How do you get an antibody to grip a surface where hydrophobic side chains sit among charges of both signs? That is the problem at this site on the YbjN domain-containing protein from Paenirhodobacter enshiensis. Covering its helices, strands and loops means displacing water from polar groups, which then need new partners.

Target sequence: MLSVAACCLSITATSLPAQVTGDVDVIQNLLETYGLKTKRGTDPAGDVMLTSRIEGISFDVYFYGCGKNAPCDSVQFSAGFDLPNGLSAEQLNNWNRDRRYGKLYTDDHGDPYLEYDINLDGDGVGPKNFDSSLEIWHSLITDFRNYIGW

Starting antibody Fv: VH: EVQLVESGGGVVQPGGSLRLSCAASGFTPEFLADHWVRQAPGKGLEWVSVIIVWSGKKYYADSVKGRFSISRDDSKNSLYLQMNSLRTEDTALYYCAKQIRDNNNTDSSENYFRLVWGQGTTVTVSS VL: QSVLTQPPSASGTPGQRVTISCSGSSSDIDDSYVNWYQQLPGTAPKLLIYSDDRRHSGVPDRFSGSKSGTSASLAISGLQSEDEADYYCAAWFFFSWLVFGGGTKLTVL

The predicted pose of the binder on its target:
């Protein structure tokens, strides 16, 4: 009947939710958990990247602001489209003006690239937040495919 | 080896409701996504619903959307399927199927996933 | 909506090699991990092949999986009478949706 109450008062049972950070293994596991077949590789600079596909459209995941033994600050989803006639500056401007999220541009050959960056710096983001960002990427890539008739 | 046991099946009239449960026992790995899959008598397997364990997001087959609700109780490591407005075509053996990471993966460039299945619980919707 | 197509039946004699196909779109087959399940009468499906071509623990090496283009295949060499069962392919889609093939009833003559 002695001292049990004092032990209970010294314990605070708080836990932080698991956060999504810019760790390559974390991001790869999350994509694969959603059924996206994902391969790890390296970009031309020799930095780690992921490659995957969604609804038949290939995309890459780049990692930026990577410290030695620390999670990267951000990830960028990037999809390039081989479009023989390219897009005009007016079409690019119309897409970017009329759509939220992401950015659209063309390379030196006129091929469009659709990219979407996610900030994971500091404490990262919650699991539901990352899932919503992945849904945004899905919508961006499929909407653009439809926009160009690809 | 993890074992999954479904319960809550039974016989109900059209328009009725049932709540299915799935409990895990034995060595319990980290579950990644929890599914319900059904099999009508003499028919093939049909995916019904999933809940993503990590985020709590839920998805449903078109045939059950708006009538069925999937949920988890994390404290009990239990999976549920609330079935409302039941129809005769919902008659089936209902399986719990849980997605786990394959522990014998040796290729660091890819991860491998598989399902663990329960034995099923029977739902019969008849007038 | 995604569909995986299997032949409704297949047959062989003991010792023969039998192949069961699973066809779909590029997003169903090429972009996804394909699994194969065996279902004996009155039992839950049992995993044979996961991640396209990897055998599950305890599955005989006479079972193999492969994938080419928009088609996946389960091959059974050295066919035995106990291989008589229903066989399903399945694929994961975005947000962990599962799609099953219609199933193939294998008869061992």
């Amino acid at each position: 009947m002695l001292s049990v109450a004092a032990c209970c008062l010294s314990i605070t049972a708080t836990s932080l939710p698991a956060q999504v950070t810019g760790d390559v293994d974390v991001i790869q596991n999350l994509l694969e958990t959603y059924g996206l077949k994902t391969k790890r590789g390296t970009d031309p600079a020799g930095d780690v990247m992921l490659t995957s596909r969604i609804e038949g459209i290939s995309f890459d995941v780049y990692f930026y602001g990577c410290g030695k033994n620390a999670p990267c600050d951000s990830v960028q989803f990037s999809a390039g489209f081989d479009l023989p006639n390219g897009l005009s500056a007016e079409q690019l401007n119309n897409w970017n003006r009329d759509r939220r999220y992401g950015k659209l541009y063309t390379d030196d050959h006129g091929d469009p690239y659709l990219e979407y960056d996610i900030n994971l710096d500091g404490d990262g983001v919650g699991p539901k937040n990352f899932d919503s960002s992945l849904e945004i990427w899905h919508s961006l890539i499929t909407d653009f495919r439809n926009y160009i008739g690809w | 080896e993890v074992q999954l046991v479904e319960s809550g099946g039974g016989v109900v009239q059209p328009g009725g409701s049932l709540r299915l449960s799935c409990a895990a026992s034995g060595f319990t790995p980290e579950f990644l996504a929890d599914h319900w899959v059904r099999q009508a008598p003499g028919k093939g397997l049909e995916w019904v619903s999933v809940i993503i364990v990590w985020s709590g997001k839920k998805y449903y087959a078109d045939s059950v959307k708006g009538r069925f609700s999937i949920s988890r109780d994390d404290s009990k490591n239990s999976l549920y399927l609330q079935m409302n407005s039941l129809r005769t075509e919902d008659t089936a053996l209902y399986y719990c199927a849980k997605q786990i990471r394959d522990n014998n993966n040796t290729d660091s460039s890819e991860n491998y996933f598989r399902l663990v299945w329960g034995q099923g619980t029977t739902v019969t919707v008849s007038s | 909506q995604s569909v995986l197509t299997q032949p409704p039946s297949a047959s062989g004699t003991p010792g023969q090699r039998v192949t069961i196909s699973c066809s779909g779109s590029s997003s169903d087959i090429d972009d996804s991990y394909v699994n194969w399940y065996q279902q004996l009468p009155g039992t839950a499906p049992k995993l044979l092949i996961y991640s396209d071509d990897r055998r599950h623990s305890g599955v005989p090496d006479r079972f193999s999986g492969s994938k080419s283009g928009t088609s996946a295949s389960l091959a059974i060499s050295g066919l035995q009478s106990e291989d008589e069962a229903d066989y399903y392919c399945a694929a994961w889609f975005f947000f962990s949706w599962l799609v099953f093939g219609g199933g193939t009833k294998l008869t061992v003559l």

The structures here are computed rather than measured, so read every effect on binding as a prediction too. Numbering runs sequentially along each chain and follows no antibody scheme. Binder residues are labelled VH or VL, and unlabelled ones belong to the target. Each candidate is built on, and compared with, the best design so far, which I call the parent.

In the starting model, CDR-H2 lies against target V20, L30, Y34, P127 and D131, while CDR-L3 runs from the Y34 backbone toward I54 and H138. CDR-H3 meets N29 and E32, and CDR-L1 faces K37 and R53.

A note on VL S32Y: it weakens predicted affinity for the target. The serine, in CDR-L1, only grazes target K37. With tyrosine there, the model yields no reliable placement, so there are no new contacts to explain the loss. The starting design remains the parent.

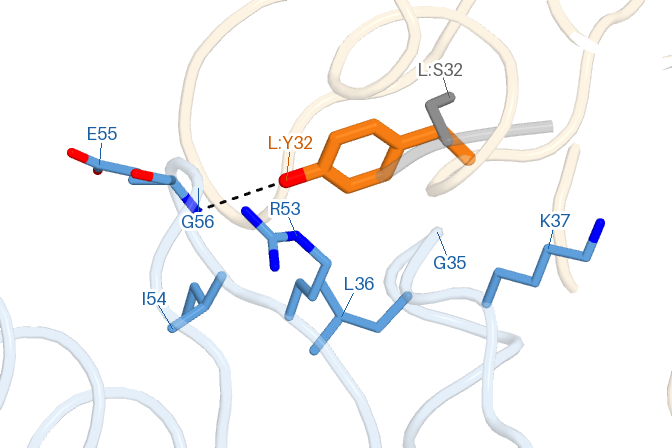
VL S32Y near target G35, K37 and R53, with the old side chain in gray, the new one in orange and target residues in blue. These views use one predicted model apiece and draw its polar contacts as dashes; the discussion ignores those that don't recur across predictions.

Let's talk about VH S108I. It badly hurts predicted binding. This CDR-H3 serine makes only glancing contact with target Q28 and R40, and the mutant's position on the target is uncertain. A bulky, β-branched residue may disturb the loop's shape, though the contacts cannot show that. The serine stays.

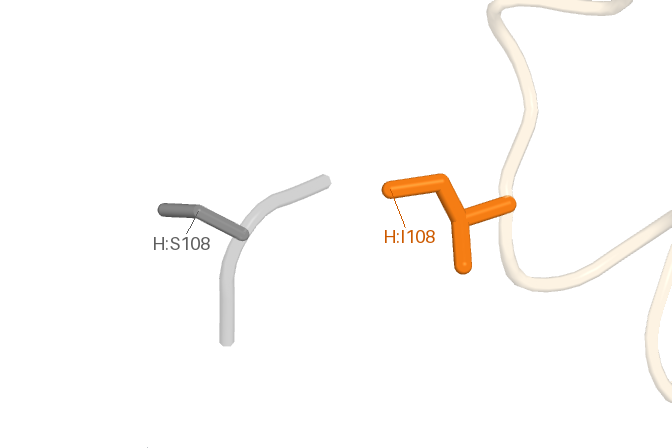
VH S108I laid onto the parent's pose, with no target residue close enough to draw.

VL F93H and its predicted consequence for complex formation: a gain. The phenylalanine in CDR-L3 brushes target Y34 and G35, and histidine does the same while also coming near E55. A smaller, more polar ring may suit a spot beside a carboxylate, but such faint contacts explain little. This candidate becomes the parent.

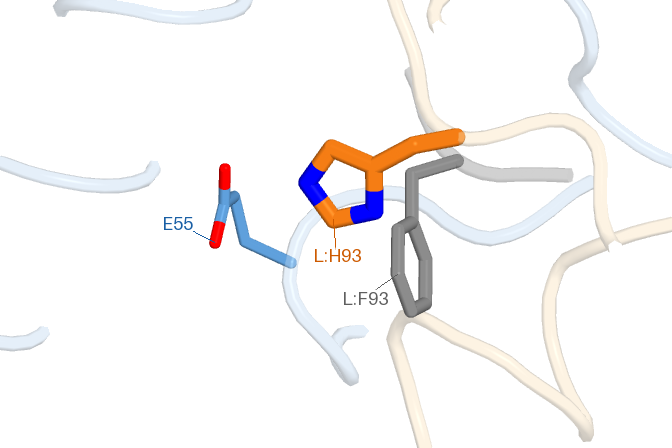
VL F93H beside target E55.

As for VL D31Y, it lowers predicted affinity. The CDR-L1 aspartate forms a salt bridge with target R53 and hydrogen bonds to the backbone of E55 and G56, while its own backbone pairs with that of K37. Tyrosine keeps only the packing against R53, and neighbouring VL D30 loses its salt bridge to that arginine too. A new contact between VL F95 and target L134 apparently cannot make up for this polar network, so the aspartate is retained.

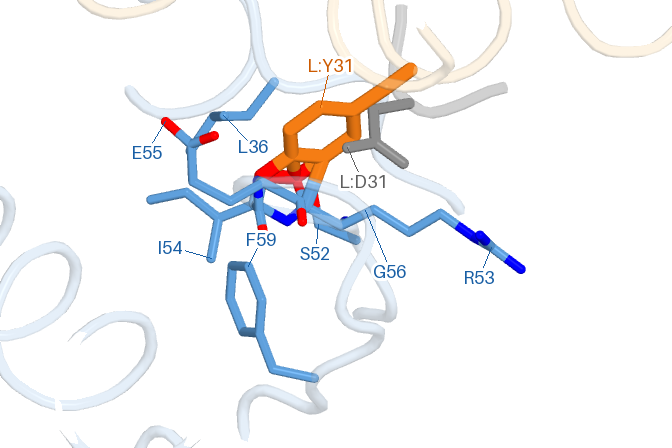
VL D31Y with target R53, I54, E55 and G56.

Consider VH K57S. It helps binding in the model. The CDR-H2 lysine rests on target D131, hydrogen bonds to S132 and forms a salt bridge with E135. Serine trades all that for a hydrogen bond to D131, and VL S96 gains packing against target Y34. Plausibly, a short hydroxyl is cheaper to hold in place than a long, flexible, well-hydrated lysine. The mutation is carried forward.

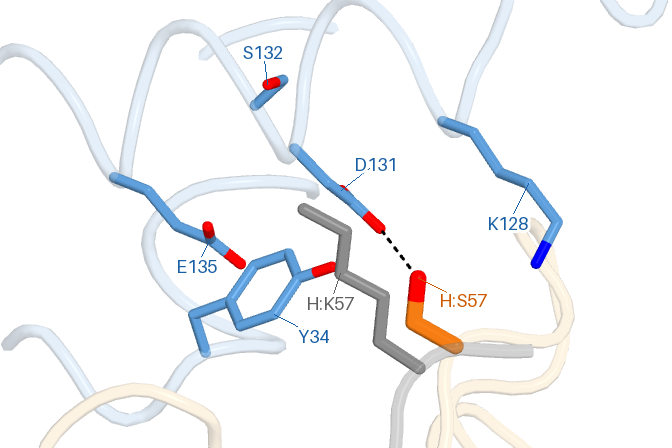
VH K57S with target D131, S132 and E135.

For VH R101Y, the computed effect on complex formation is a large loss. The arginine in CDR-H3 hydrogen bonds to target N29, whereas the tyrosine candidate has no dependable docked structure. A rigid ring cannot copy arginine's reach or charge, so it may forfeit that bond or unsettle the loop. The parent is unchanged.

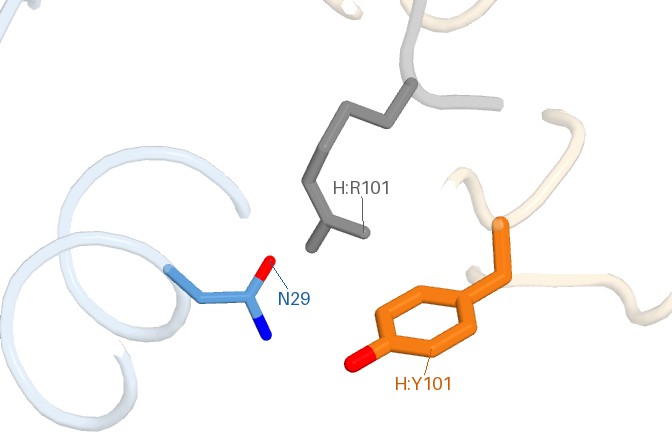
VH R101Y laid onto the parent's pose, next to target N29.

Regarding VH E110P, it leaves predicted affinity about where it is. The CDR-H3 glutamate lies against target K39, while proline merely skims E32. Adjacent VH S109 loses its backbone hydrogen bond with target R40, but VH Y59 gains a hydrogen bond to E135, and some VL contacts shift as well. The gains and losses may simply cancel. The proline is not adopted.

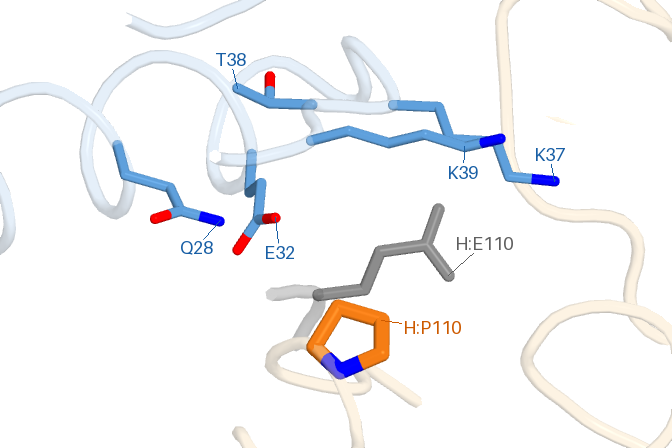
VH E110P with target Q28, E32 and K39.

Let's look at VH W54Y together with VL D30Y/F95R. The combination helps predicted binding. At VH 54, tyrosine preserves the tryptophan's packing on target V20, L30 and P127. At VL 30, a salt bridge with target R53 gives way to tyrosine packing on the same residue. At VL 95, arginine keeps the backbone hydrogen bond to target Y34 and the packing on Y34 and E135, then adds a salt bridge to E135.

Packing also appears between VH S55 and target K128, VH S109 and target R40, and VL F94 and target E135. This candidate alone cannot tell us which mutation is responsible. All three pass into the new parent.

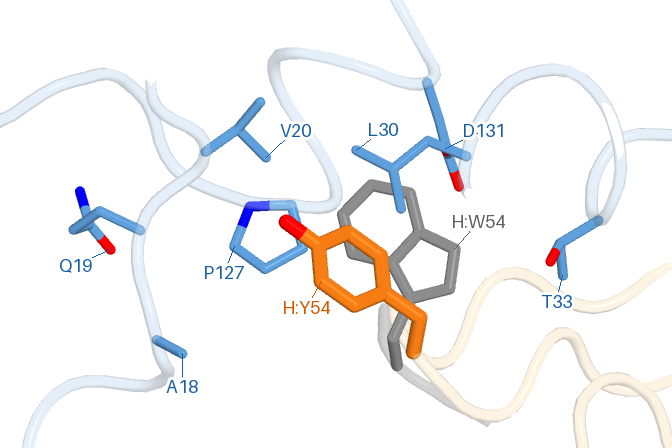
VH W54Y with target V20, L30 and P127.

The reversion VL R95F and its modelled consequence for the complex: a loss. Phenylalanine still bonds to the target Y34 backbone and lies against Y34 and E135, but the salt bridge is gone. So are the contacts of VH S55 with K128 and VL F94 with E135, along with the salt bridge from VH E110 to K39. This isolates VL R95 as a contributor, probably because its long side chain supplies packing and ends in a charge that complements the glutamate. The arginine stays.

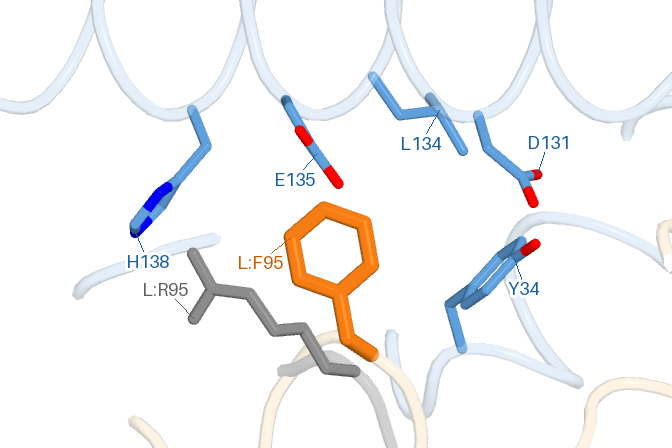
VL R95F with target Y34, E135 and H138.

A note on VH N111L with VL S32Y/R95F: the set weakens predicted affinity. In CDR-H3, leucine gives up the asparagine's hydrogen bond to target E32 and rests against Q28, N29 and E32. VL Y32 now settles on target G35, VL Y33 picks up target E32, and VL F95 again lacks the salt bridge to E135. The reversion is unfavourable by itself, so the other two mutations cannot be judged separately. None is kept.

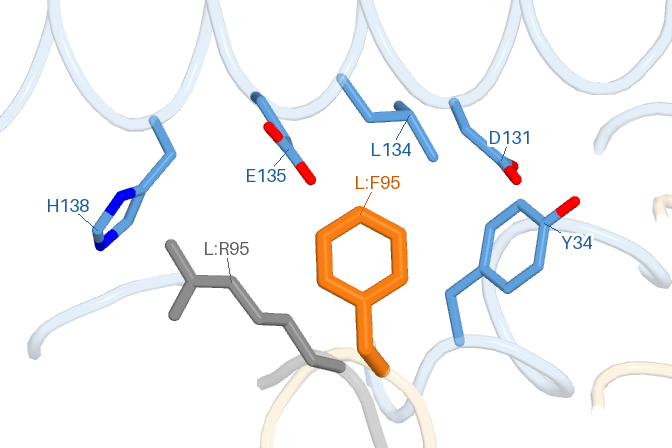
VL R95F with target Y34, D131 and E135.

Take VH Y54W/F113E with VL F94I. Together they hurt modelled binding severely. In the parent, VH Y54 covers target V20, L30 and P127, VH F113 lies on E32, and VL F94 sits among Y34, L36, I54, E135 and H138. The mutant cannot be placed with any certainty. A glutamate near target E32 could be repelled, and isoleucine could underfill the space around VL 94, but neither idea is tested separately here. The parent stands.

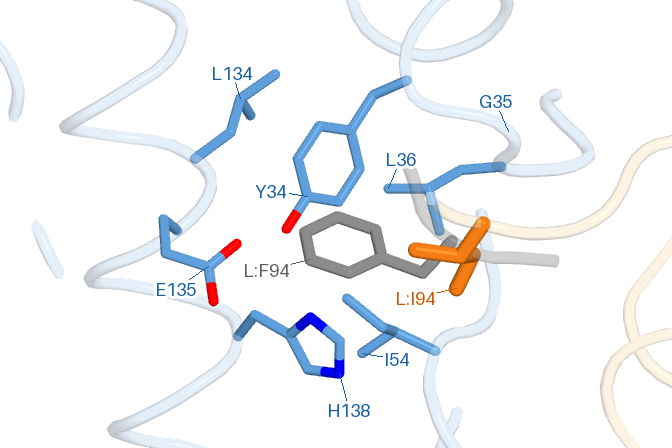
VL F94I with target Y34, L36, I54 and H138.

With VH S108P, the expected consequence for complex formation is a loss. In this parent the serine has no consistent target contact, and proline only just reaches R40, so contacts do not account for the result. Since isoleucine and proline both restrict the backbone and both fare poorly, CDR-H3 may need a small, accommodating residue here. Serine is retained.

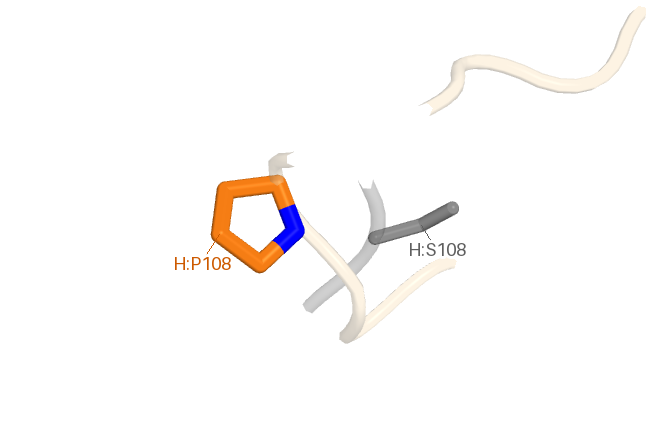
VH S108P, with no target residue near enough to be shown.

Regarding VH I52R with VL S32N/S96N, the combination reduces predicted affinity. VH I52 in CDR-H2 packs against target Y34. Arginine keeps that contact and adds hydrogen bonds to L30 and T33 and a salt bridge to D131. VL N96 preserves the serine's bonds to the target T33 and Y34 backbone and adds packing on T33, while VL N32 grazes G35 instead of K37. The richer contacts do not explain a loss. Burying polar groups may cost more than the new bonds repay, but no single mutation can be blamed, and the set is dropped.

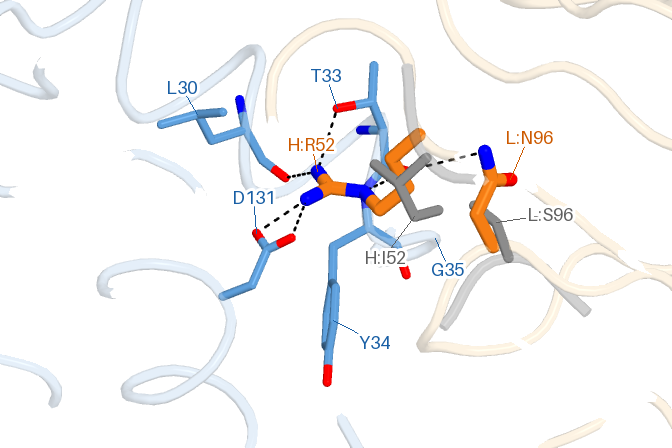
VL S96N and VH I52R with target L30, T33, Y34 and D131.

Let's talk about VH Y54T/N111L with VL S32Y. This set sharply hurts predicted binding. Where VH Y54 packs on target V20, L30 and P127, threonine hardly reaches P17, L30 and P127. VH L111 again lacks the hydrogen bond to target E32, and VL Y32 again lies on G35. Those two mutations came with a milder loss when paired with VL R95F, which points toward the missing ring at VH 54 without isolating it. Nothing is carried forward.

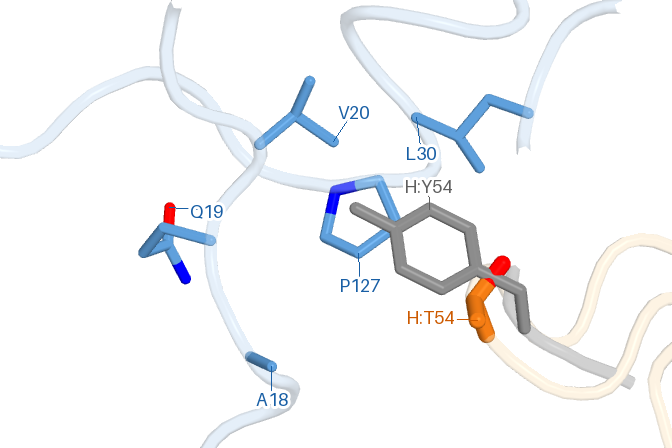
VH Y54T with target V20, L30 and P127.

VL F94I on its own, and its predicted consequence for the complex: a large loss. Phenylalanine spans target Y34, L36, I54, E135 and H138. Isoleucine keeps Y34 and H138 and picks up E55, but lets go of L36, I54 and E135. VH I52 also loses target Y34, while VH Y54 gains contacts with T33 and D131. Hydrophobicity alone seems insufficient here, and the ring's length and flat shape probably matter. This mutation could also account for much of the loss in the earlier triple that contains it. The phenylalanine stays.

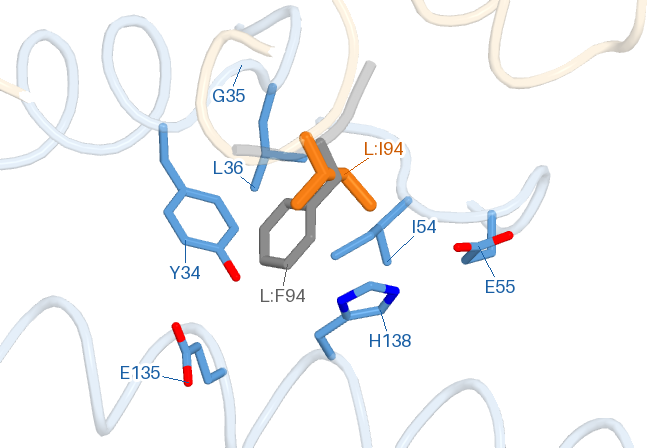
VL F94I with target L36, I54, E55 and H138.

The best design overall carries VH W54Y/K57S and VL D30Y/F93H/F95R. It is predicted to bind far better than the start, and its interface is modelled with confidence.

Final sequence: VH: EVQLVESGGGVVQPGGSLRLSCAASGFTPEFLADHWVRQAPGKGLEWVSVIIVYSGSKYYADSVKGRFSISRDDSKNSLYLQMNSLRTEDTALYYCAKQIRDNNNTDSSENYFRLVWGQGTTVTVSS VL: QSVLTQPPSASGTPGQRVTISCSGSSSDIYDSYVNWYQQLPGTAPKLLIYSDDRRHSGVPDRFSGSKSGTSASLAISGLQSEDEADYYCAAWHFRSWLVFGGGTKLTVL

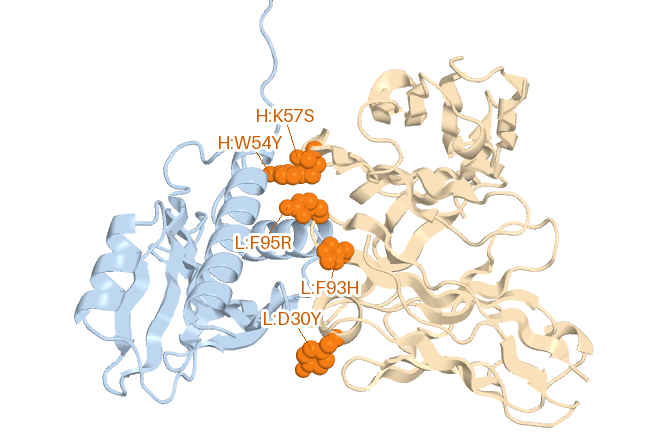
The whole final complex, with the target in pale blue, the binder in pale orange and the side chains that differ from the start as orange spheres.

So what does this target want? The predictions favor aromatic rings on its hydrophobic patches: phenylalanine at VL 94 against target Y34, L36, I54 and H138, and, on less direct evidence, tyrosine or tryptophan at VH 54 over V20, L30 and P127. Around these they favor well-placed charges, with arginine at VL 95 for target E135 and aspartate at VL 31 for R53 and the nearby backbone. They also prefer serine at VH 57 beside target D131, histidine at VL 93 and arginine at VH 101 by N29. The backbone bonds from VL 95 and VL 96 to target Y34 persist through the substitutions tried at those positions.

The predictions argue against shrinking the aromatic anchors, replacing VL D31 or VH R101 with tyrosine, and putting isoleucine or proline at VH 108. No candidate that enlarges VL S32 comes out ahead, either. Extra polar contacts are no guarantee of better modelled binding, so judge each side chain by how well its shape and charge suit the spot.